Target sequence: MAKILKIVLDILKPSEKLSSSDLVSMLVDVKGTDIVDLKVDEVDKKVETVSVVIEGSDLDLQKIQDVIAKSGASLHSIDQIKAKGNQENV

Starting binder sequence: NNQPPKTDGARREVDRKLQKSARALVAFAQRMQRTRITPIMRGQLELMVYYLEALLRRRFGAGDPRVVRAVRELDENLIPATAIRVARRFLQ

This is the structural model for those sequences.
């Protein structure tokens, strides 16, 4: 099975009820995730748009989406996925 | 209250954001129609609608009849079907 190494996400989050640091902490704790880099793009009273780069050796996209959903943020788009192919080394 | 973009480049950027936002809203709302709707999902719908409304005002101006109609419909009955119908008006 393919291993996902990098995901770039466009996320809408509530401005006040979900801090960027809390969202980063929730995402980086997902098994297989090594680095989460969050950049705030737009800010208004109720919503912020953020760009999130997630890197790891075997990222769990479904769990990442579940974490976003539970946080109250909305996944706006998946802007990039980088994966490496399966190699049967057995 | 936001002024529409004055250059073709600025207009294209707002249009790109508007297309992305509208497509995401349709896809999310369609998923809501196929599953049990939770309070978290309702909050997510509200967030996406708020952002779409902001983009519409930025693209066309708050007084544009299309924007006024869209905002009114969403405010009166915020359900997945309404969100889909309104968002699709602005898709290319």
């Amino acid at each position: 099975m393919a291993k996902i190494l990098k995901i770039v996400l466009d996320i809408l989050k509530p401005s006040e009820k979900l801090s960027s640091s809390d969202l980063v902490s929730m995402l980086v704790d997902v098994k297989g995730t090594d680095i989460v880099d969050l950049k705030v793009d737009e800010v208004d009273k109720k919503v912020e748009t953020v760009s999130v780069v997630i890197e790891g050796s075997d990222l769990d996209l479904q769990k990442i989406q579940d974490v976003i959903a539970k946080s109250g943020a909305s996944l706006h788009s998946i802007d990039q996925i980088k994966a490496k192919g399966n190699q049967e080394n057995v | 209250n936001n002024q529409p973009p004055k250059t073709d480049g600025a207009r294209r950027e707002v249009d790109r954001k508007l297309q992305k936002s509208a497509r995401a809203l349709v896809a999310f709302a369609q998923r809501m129609q196929r599953t049990r709707i939770t309070p978290i999902m309702r909050g997510q719908l509200e967030l996406m609608v708020y952002y779409l409304e902001a983009l519409l005002r930025r693209r066309f101006g708050a007084g544009d009849p299309r924007v006024v109609r869209a905002v009114r419909e969403l405010d009166e009955n915020l359900i997945p079907a309404t969100a889909i119908r309104v968002a699709r008006r602005f898709l290319q």

The target is an archaeal DUF211 domain-containing protein, and the design is a 92-residue minibinder. The site lies mostly on the target's strands, where Leu12 and Val47 offer hydrophobic surface beside His76 and Ser74. Around them are the acidic Asp10, Glu42, Asp44 and Asp79, and a stretch of backbone from Ala69 to Ala73. The binder approaches with helix 1, which carries Lys20, and helix 2, which carries Gln44, Leu47, Met48, Tyr50 and Tyr51.

Every structure and outcome here is computed, and none is measured. Each step mutates the baseline, the best design so far.

## Step 1: K20Y/Y51Q

Q: The binder's Lys20 forms salt bridges with the target's Asp10 and Asp79 and rests against His76 and Ser77. Its Tyr51 lies on Leu12, Thr49 and His76 and hydrogen-bonds to Glu42. What happens to binding with K20Y/Y51Q?

A: It is predicted to deteriorate. Tyr20 keeps only His76, and Gln51 only Leu12. Losing both a positive charge and a broad ring probably outweighs the small contacts gained elsewhere, though the two costs cannot be separated.

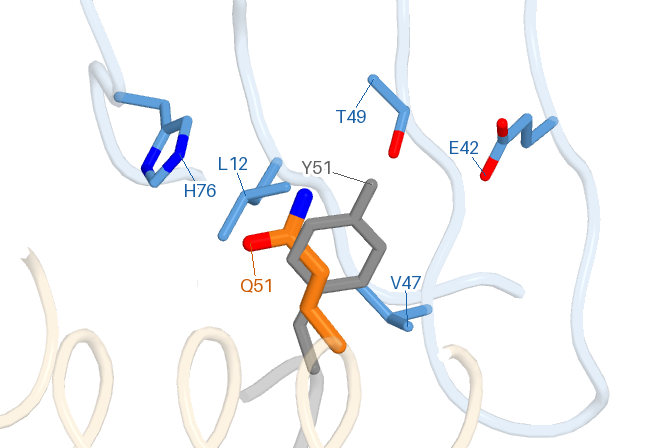
Y51Q, with the old side chain in gray, the new one in orange, and target residues including Leu12, Glu42 and His76 in blue. Dashes in these pictures mark polar contacts in a single prediction; a bond that most other predictions lack is treated as absent in the text.

## Step 2: L52F

Q: The binder's Leu52, on helix 2, has no steady contact with the target. Does L52F undermine what the baseline does well?

A: No, it keeps pace in the prediction. Phe52 makes no lasting contact either, which likely explains the indifference. The baseline is unchanged.

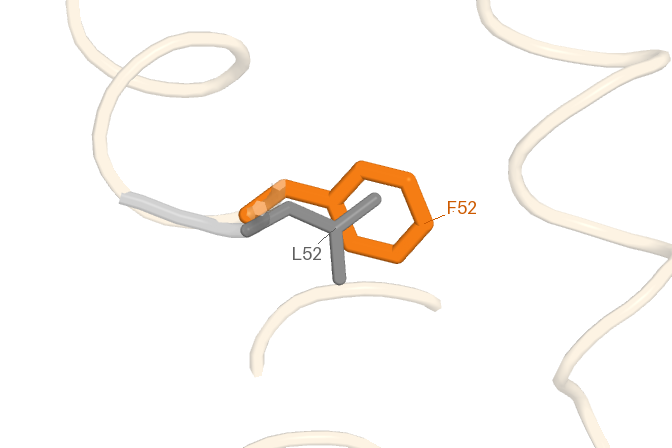
L52F, with no target residue near enough to draw.

## Step 3: S21F/Q44E

Q: The binder's Ser21 grazes the target's His76, while its Gln44 touches Gly72 and hydrogen-bonds to the backbone of Ala69 and Ala73. Is the S21F/Q44E variant predicted to hold on more tightly?

A: Seemingly not; its modelled grip loosens. Phe21 reaches Leu12 and His76, but Lys20 and Tyr51 lose their hold on His76. Glu44 bonds to Ser74 instead of the backbone. Crowding by the ring may contribute, as may glutamate's inability to donate hydrogen bonds to backbone carbonyls.

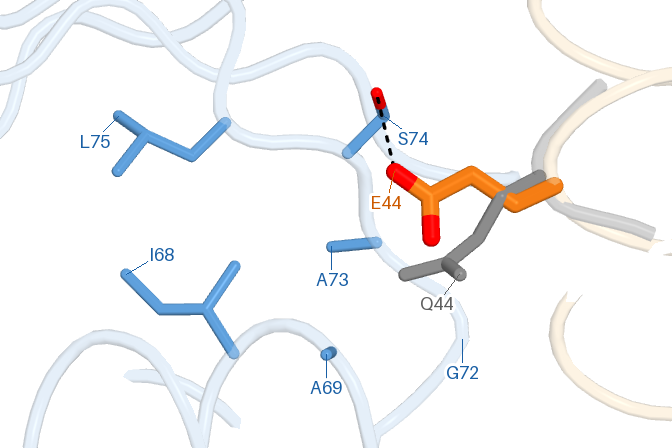
Q44E beside the target's Ala69, Gly72, Ala73 and Ser74.

## Step 4: L45F

Q: The binder's Leu45 sits on helix 2 without any sustained target contact. A quick check on L45F: gain, loss or wash?

A: A predicted wash. Phe45 also stays clear of the target, so its extra bulk presumably has nothing to act on. The binder's Lys17 settles against Glu42, but the baseline stands.

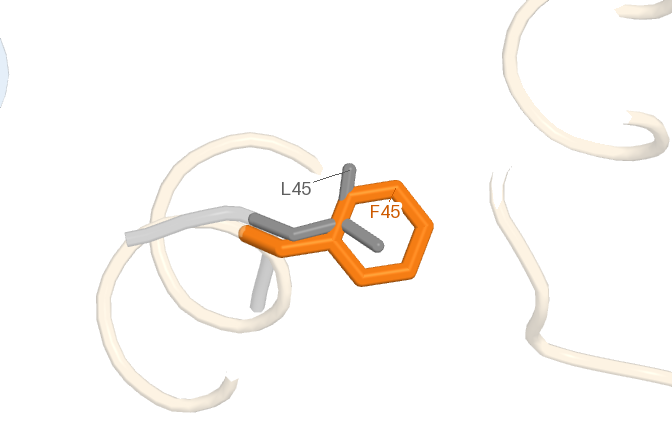
L45F, with no target residue close enough to show.

## Step 5: L47G/M48K

Q: The binder's Leu47 nestles against the target's Leu12, Lys13, Pro14 and Val47, and its Met48 leans on Ser74. Is L47G/M48K expected to bind less well than the baseline?

A: Yes, the model predicts weaker binding. Gly47 only brushes Leu12 and Val47. Lys48 touches Leu12 and hydrogen-bonds to Ser74 and the Leu75 backbone. Those gains apparently cannot offset removing a side chain, and glycine also tends to destabilize helices.

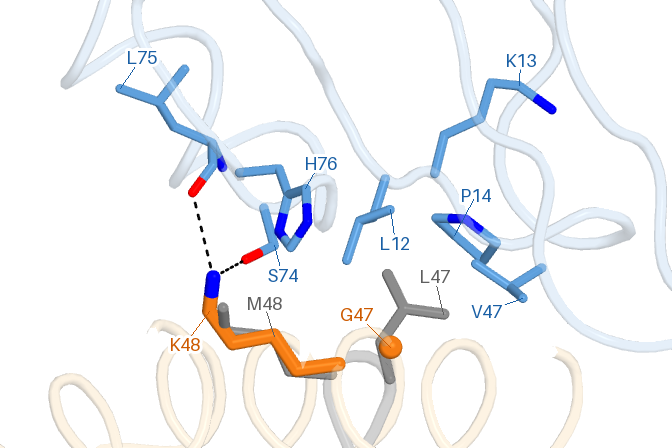
L47G/M48K near the target's Leu12, Pro14, Val47, Ser74 and Leu75.

## Step 6: L47M

Q: The binder's Leu47 again starts against the target's Leu12, Lys13, Pro14 and Val47. Evaluate L47M: better binder, worse binder or equivalent?

A: A better binder, by prediction. Met47 keeps those partners and adds Ala73. Its longer, flexible chain probably spans the site more fully than branched leucine does. L47M is carried forward as the baseline.

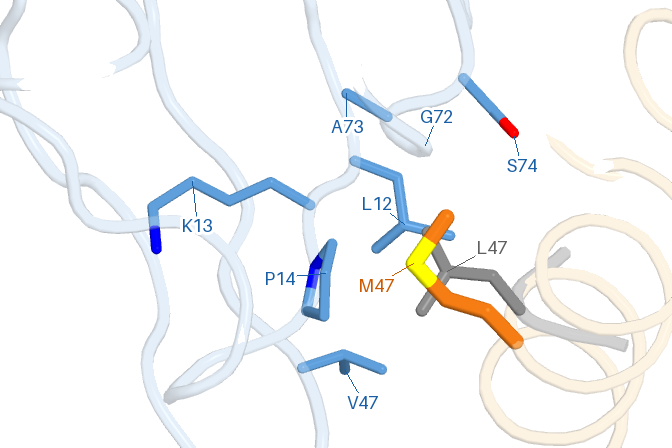
L47M among the target's Leu12, Lys13, Pro14, Val47 and Ala73.

## Step 7: M48F

Q: Next to Met47, the binder's Met48 rests on the target's Ser74. What happens to binding with M48F?

A: It probably deteriorates, according to the prediction. Phe48 retains Ser74 and adds Leu12, so the contacts do not explain the decline. The baseline keeps Met48.

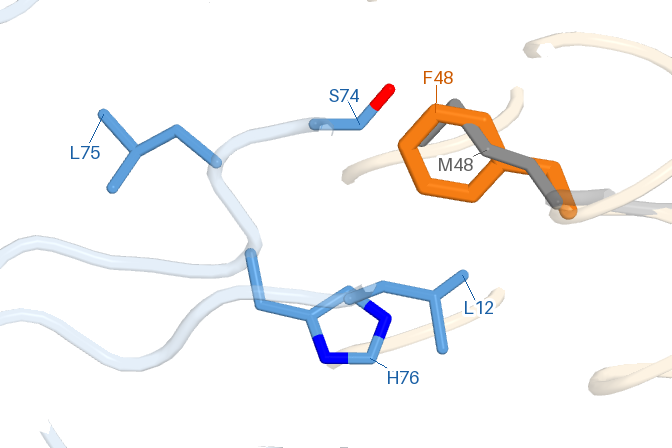
M48F beside the target's Leu12, Ser74 and His76.

## Step 8: K20R/Y51R

Q: In this baseline, the binder's Lys20 pairs with the target's Asp10 and Asp79, hydrogen-bonds to Ser77 and touches His76. Its Tyr51 covers Leu12, Thr49 and His76 and bonds to Glu42. Does K20R/Y51R undermine this arrangement?

A: Yes, the predicted loss is large. Arg20 preserves the salt bridges and the Ser77 bond, and Arg51 forms a salt bridge with Glu42 while still touching Leu12 and Thr49. Both, however, let go of His76. Complementary charge seems insufficient without the right shape, though neither mutation can be blamed alone.

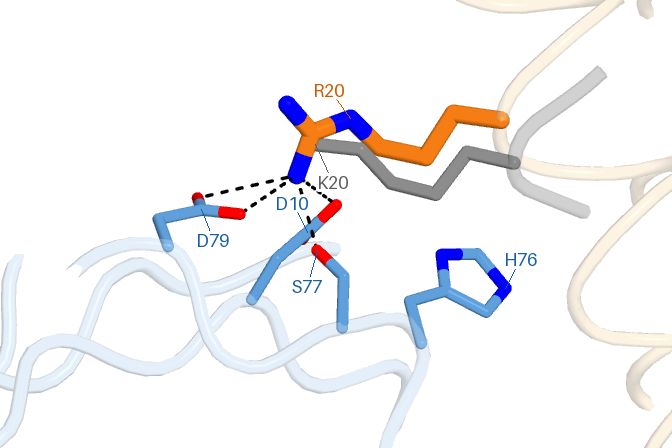
K20R with the target's Asp10, His76, Ser77 and Asp79.

## Step 9: Q44G

Q: The binder's Gln44 touches the target's Gly72 and hydrogen-bonds to the Ala69 and Ala73 backbone. Does the modelled Q44G variant hold on more tightly?

A: Seemingly not; the computed grip weakens. Gly44 merely skims Ser74, although Met48 now reaches Leu12. This lone mutation suggests that glutamine's amide helps anchor helix 2, and glycine's flexibility may add to the cost.

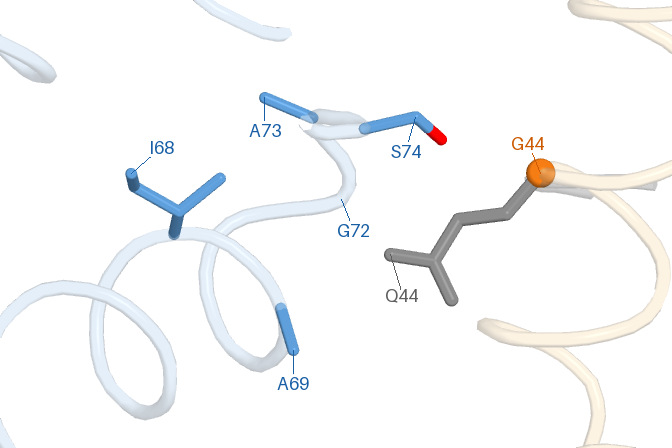
Q44G near the target's Ala69, Gly72, Ala73 and Ser74.

## Step 10: Y50D

Q: The binder's Tyr50 lies against the target's Asp44, Lys46 and Val47 and hydrogen-bonds to Asp44. Is Y50D a gain, a loss or a wash?

A: A large predicted loss. Asp50 forms a salt bridge with Lys46 but gives up the ring's packing and its hydrogen bond. It also brings negative charge near Asp44. An exposed ion pair is probably poor compensation.

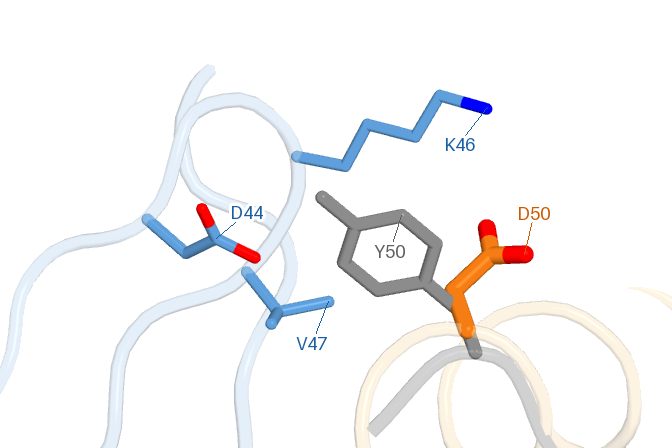
Y50D facing the target's Asp44, Lys46 and Val47.

## Step 11: Y50W

Q: The binder's Tyr50 offers a ring to the target's Lys46 and Val47 and a hydroxyl to Asp44. Is Y50W predicted to bind less well than the baseline?

A: Yes, weaker binding is predicted, though the drop is smaller than with aspartate. Trp50 touches the same residues plus Lys45, but makes no hydrogen bond to Asp44. A ring seems useful here, with tyrosine's size or hydroxyl suiting the loop better.

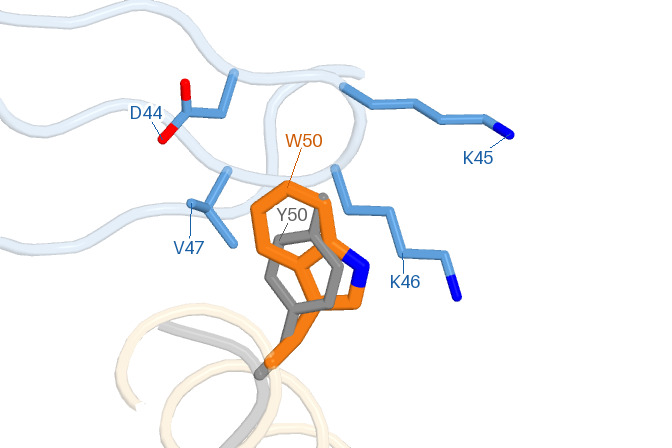
Y50W against the target's Asp44, Lys45, Lys46 and Val47.

## Step 12: K20L

Q: The binder's Lys20 engages the target's Asp10 and Asp79 by charge and also contacts His76 and Ser77. Is K20L a better, worse or equivalent binder?

A: Worse, as modelled. Leu20 touches only Ser77. This isolates position 20, and suggests that a short hydrophobic chain cannot replace lysine's reach and charge beside the aspartates.

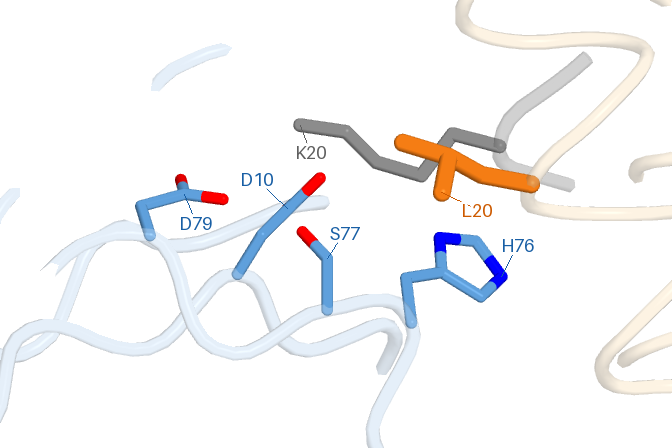
K20L near the target's Asp10, His76, Ser77 and Asp79.

## Step 13: S21V/Y50W

Q: The binder's Ser21 lightly meets the target's His76, and its Tyr50 bonds to Asp44 while lying on Lys46 and Val47. What happens to binding with S21V/Y50W?

A: It is predicted to deteriorate sharply. Trp50 repeats its contacts from step 11, Val21 presses on His76, and Lys20 stops packing against Ser77. Since Y50W alone costs less, valine appears to add a penalty, perhaps because its branched shape fits poorly in this helix.

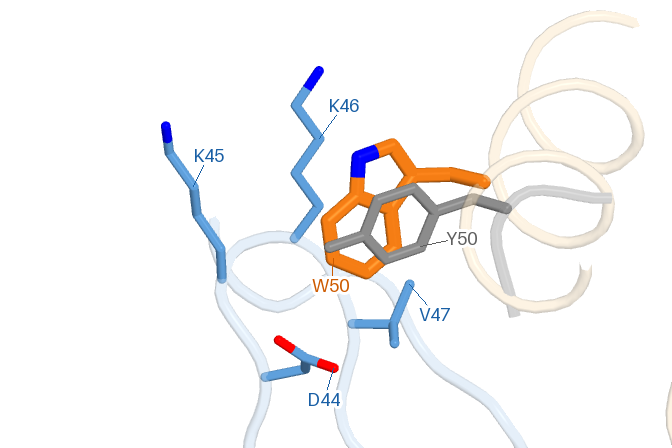
Y50W beside the target's loop residues Asp44, Lys45 and Lys46, and Val47.

## Step 14: K20F/Q44L

Q: The binder's Lys20 holds the target's Asp10, Asp79, His76 and Ser77, and its Gln44 bonds to the Ala69 and Ala73 backbone. Does K20F/Q44L undermine the baseline?

A: Yes, severely in the prediction. Phe20 retains only Ser77, while Leu44 lies along Gly72, Ala73 and Ser74 without hydrogen bonding. Hydrophobic side chains probably leave polar target groups unsatisfied at both places.

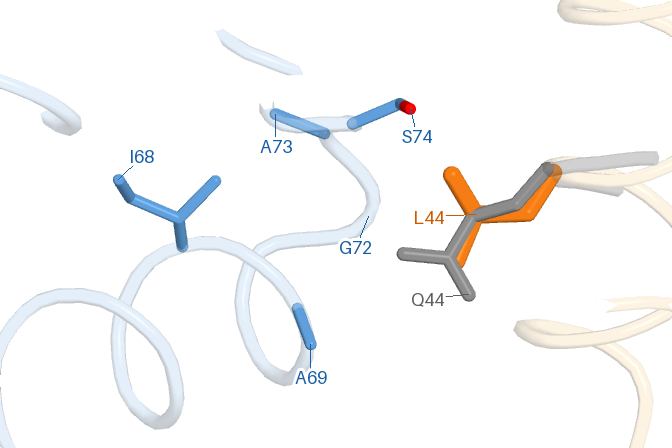
Q44L alongside the target's Ala69, Gly72, Ala73 and Ser74.

## Step 15: M47N/M48F

Q: The binder's Met47 spans the target's Leu12, Lys13, Pro14, Val47 and Ala73, and its Met48 touches Ser74. Is the M47N/M48F variant expected to hold on more tightly?

A: Seemingly yes, in the model. Asn47 trades hydrophobic packing for hydrogen bonds to Ser74 and the Gly72 backbone, while Phe48 covers Leu12, Ser74 and His76. The binder's Ser21 now bonds to His76, and the backbone of Gln44 to Ser74, although Lys20 loses Asp79.

M48F alone is unfavorable, so the ring's value seems to depend on its neighbor: asparagine may leave it room to take over Leu12. M47N is untested alone. Both mutations enter the baseline.

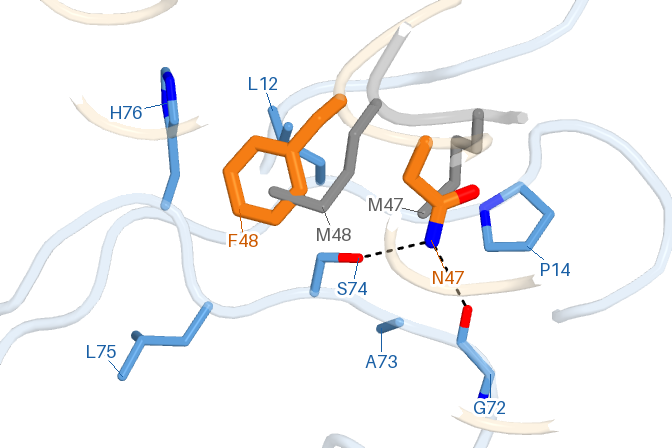
M47N/M48F with the target's Leu12, Gly72, Ser74 and His76.

## Step 16: S21Y

Q: The binder's Ser21 now hydrogen-bonds to the target's His76. Is S21Y a gain, a loss or a wash?

A: A predicted loss. Tyr21 bonds to Asp10 and lies against Leu12 and His76, but serine's hydrogen bond disappears. Lys20 also loses its bond to Ser77, and Tyr51 its contact with His76. The ring likely crowds out useful neighbors.

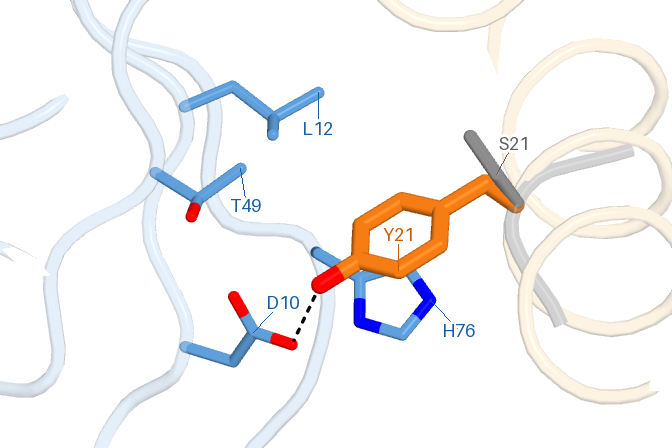
S21Y near the target's Asp10, Leu12 and His76.

## What the target wants

The best design comes from step 15. It differs from the start by L47N/M48F and is predicted to bind far better, with a confidently modelled interface.

Final binder sequence: NNQPPKTDGARREVDRKLQKSARALVAFAQRMQRTRITPIMRGQLENFVYYLEALLRRRFGAGDPRVVRAVRELDENLIPATAIRVARRFLQ

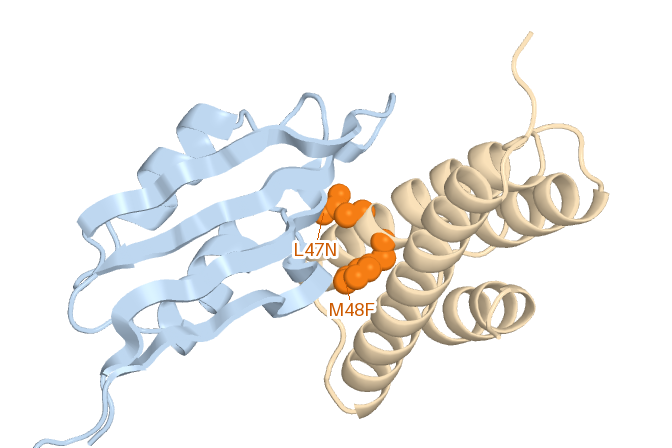
The final complex, with the target in pale blue, the binder in pale orange and the side chains that differ from the start as orange spheres.

The predictions favor an aromatic center on helix 2. The binder's Phe48 and Tyr51 share the target's Leu12 and His76, while Tyr50 lies on Lys46 and Val47, where neither aspartate nor tryptophan matches it. Positions 47 and 48 are best chosen together: phenylalanine at 48 is favored beside asparagine and disfavored beside methionine.

Around that center, the predictions favor well-placed polar groups. The amides of the binder's Gln44 and Asn47 suit the target's Gly72 to Ser74 stretch, Lys20 suits Asp10 and Ser77, and a small serine at 21 suits His76. The binder's Lys17 and Arg58 also pair with Glu42, and Arg57 with Asp44, though no step tests them.

The modelled outcomes argue against glycine at 44 or 47, hydrophobic replacements at 20 or 44, extra bulk at 21, and trading an interface tyrosine for a salt bridge. Phenylalanine at 45 or 52, away from the target, is predicted to change little.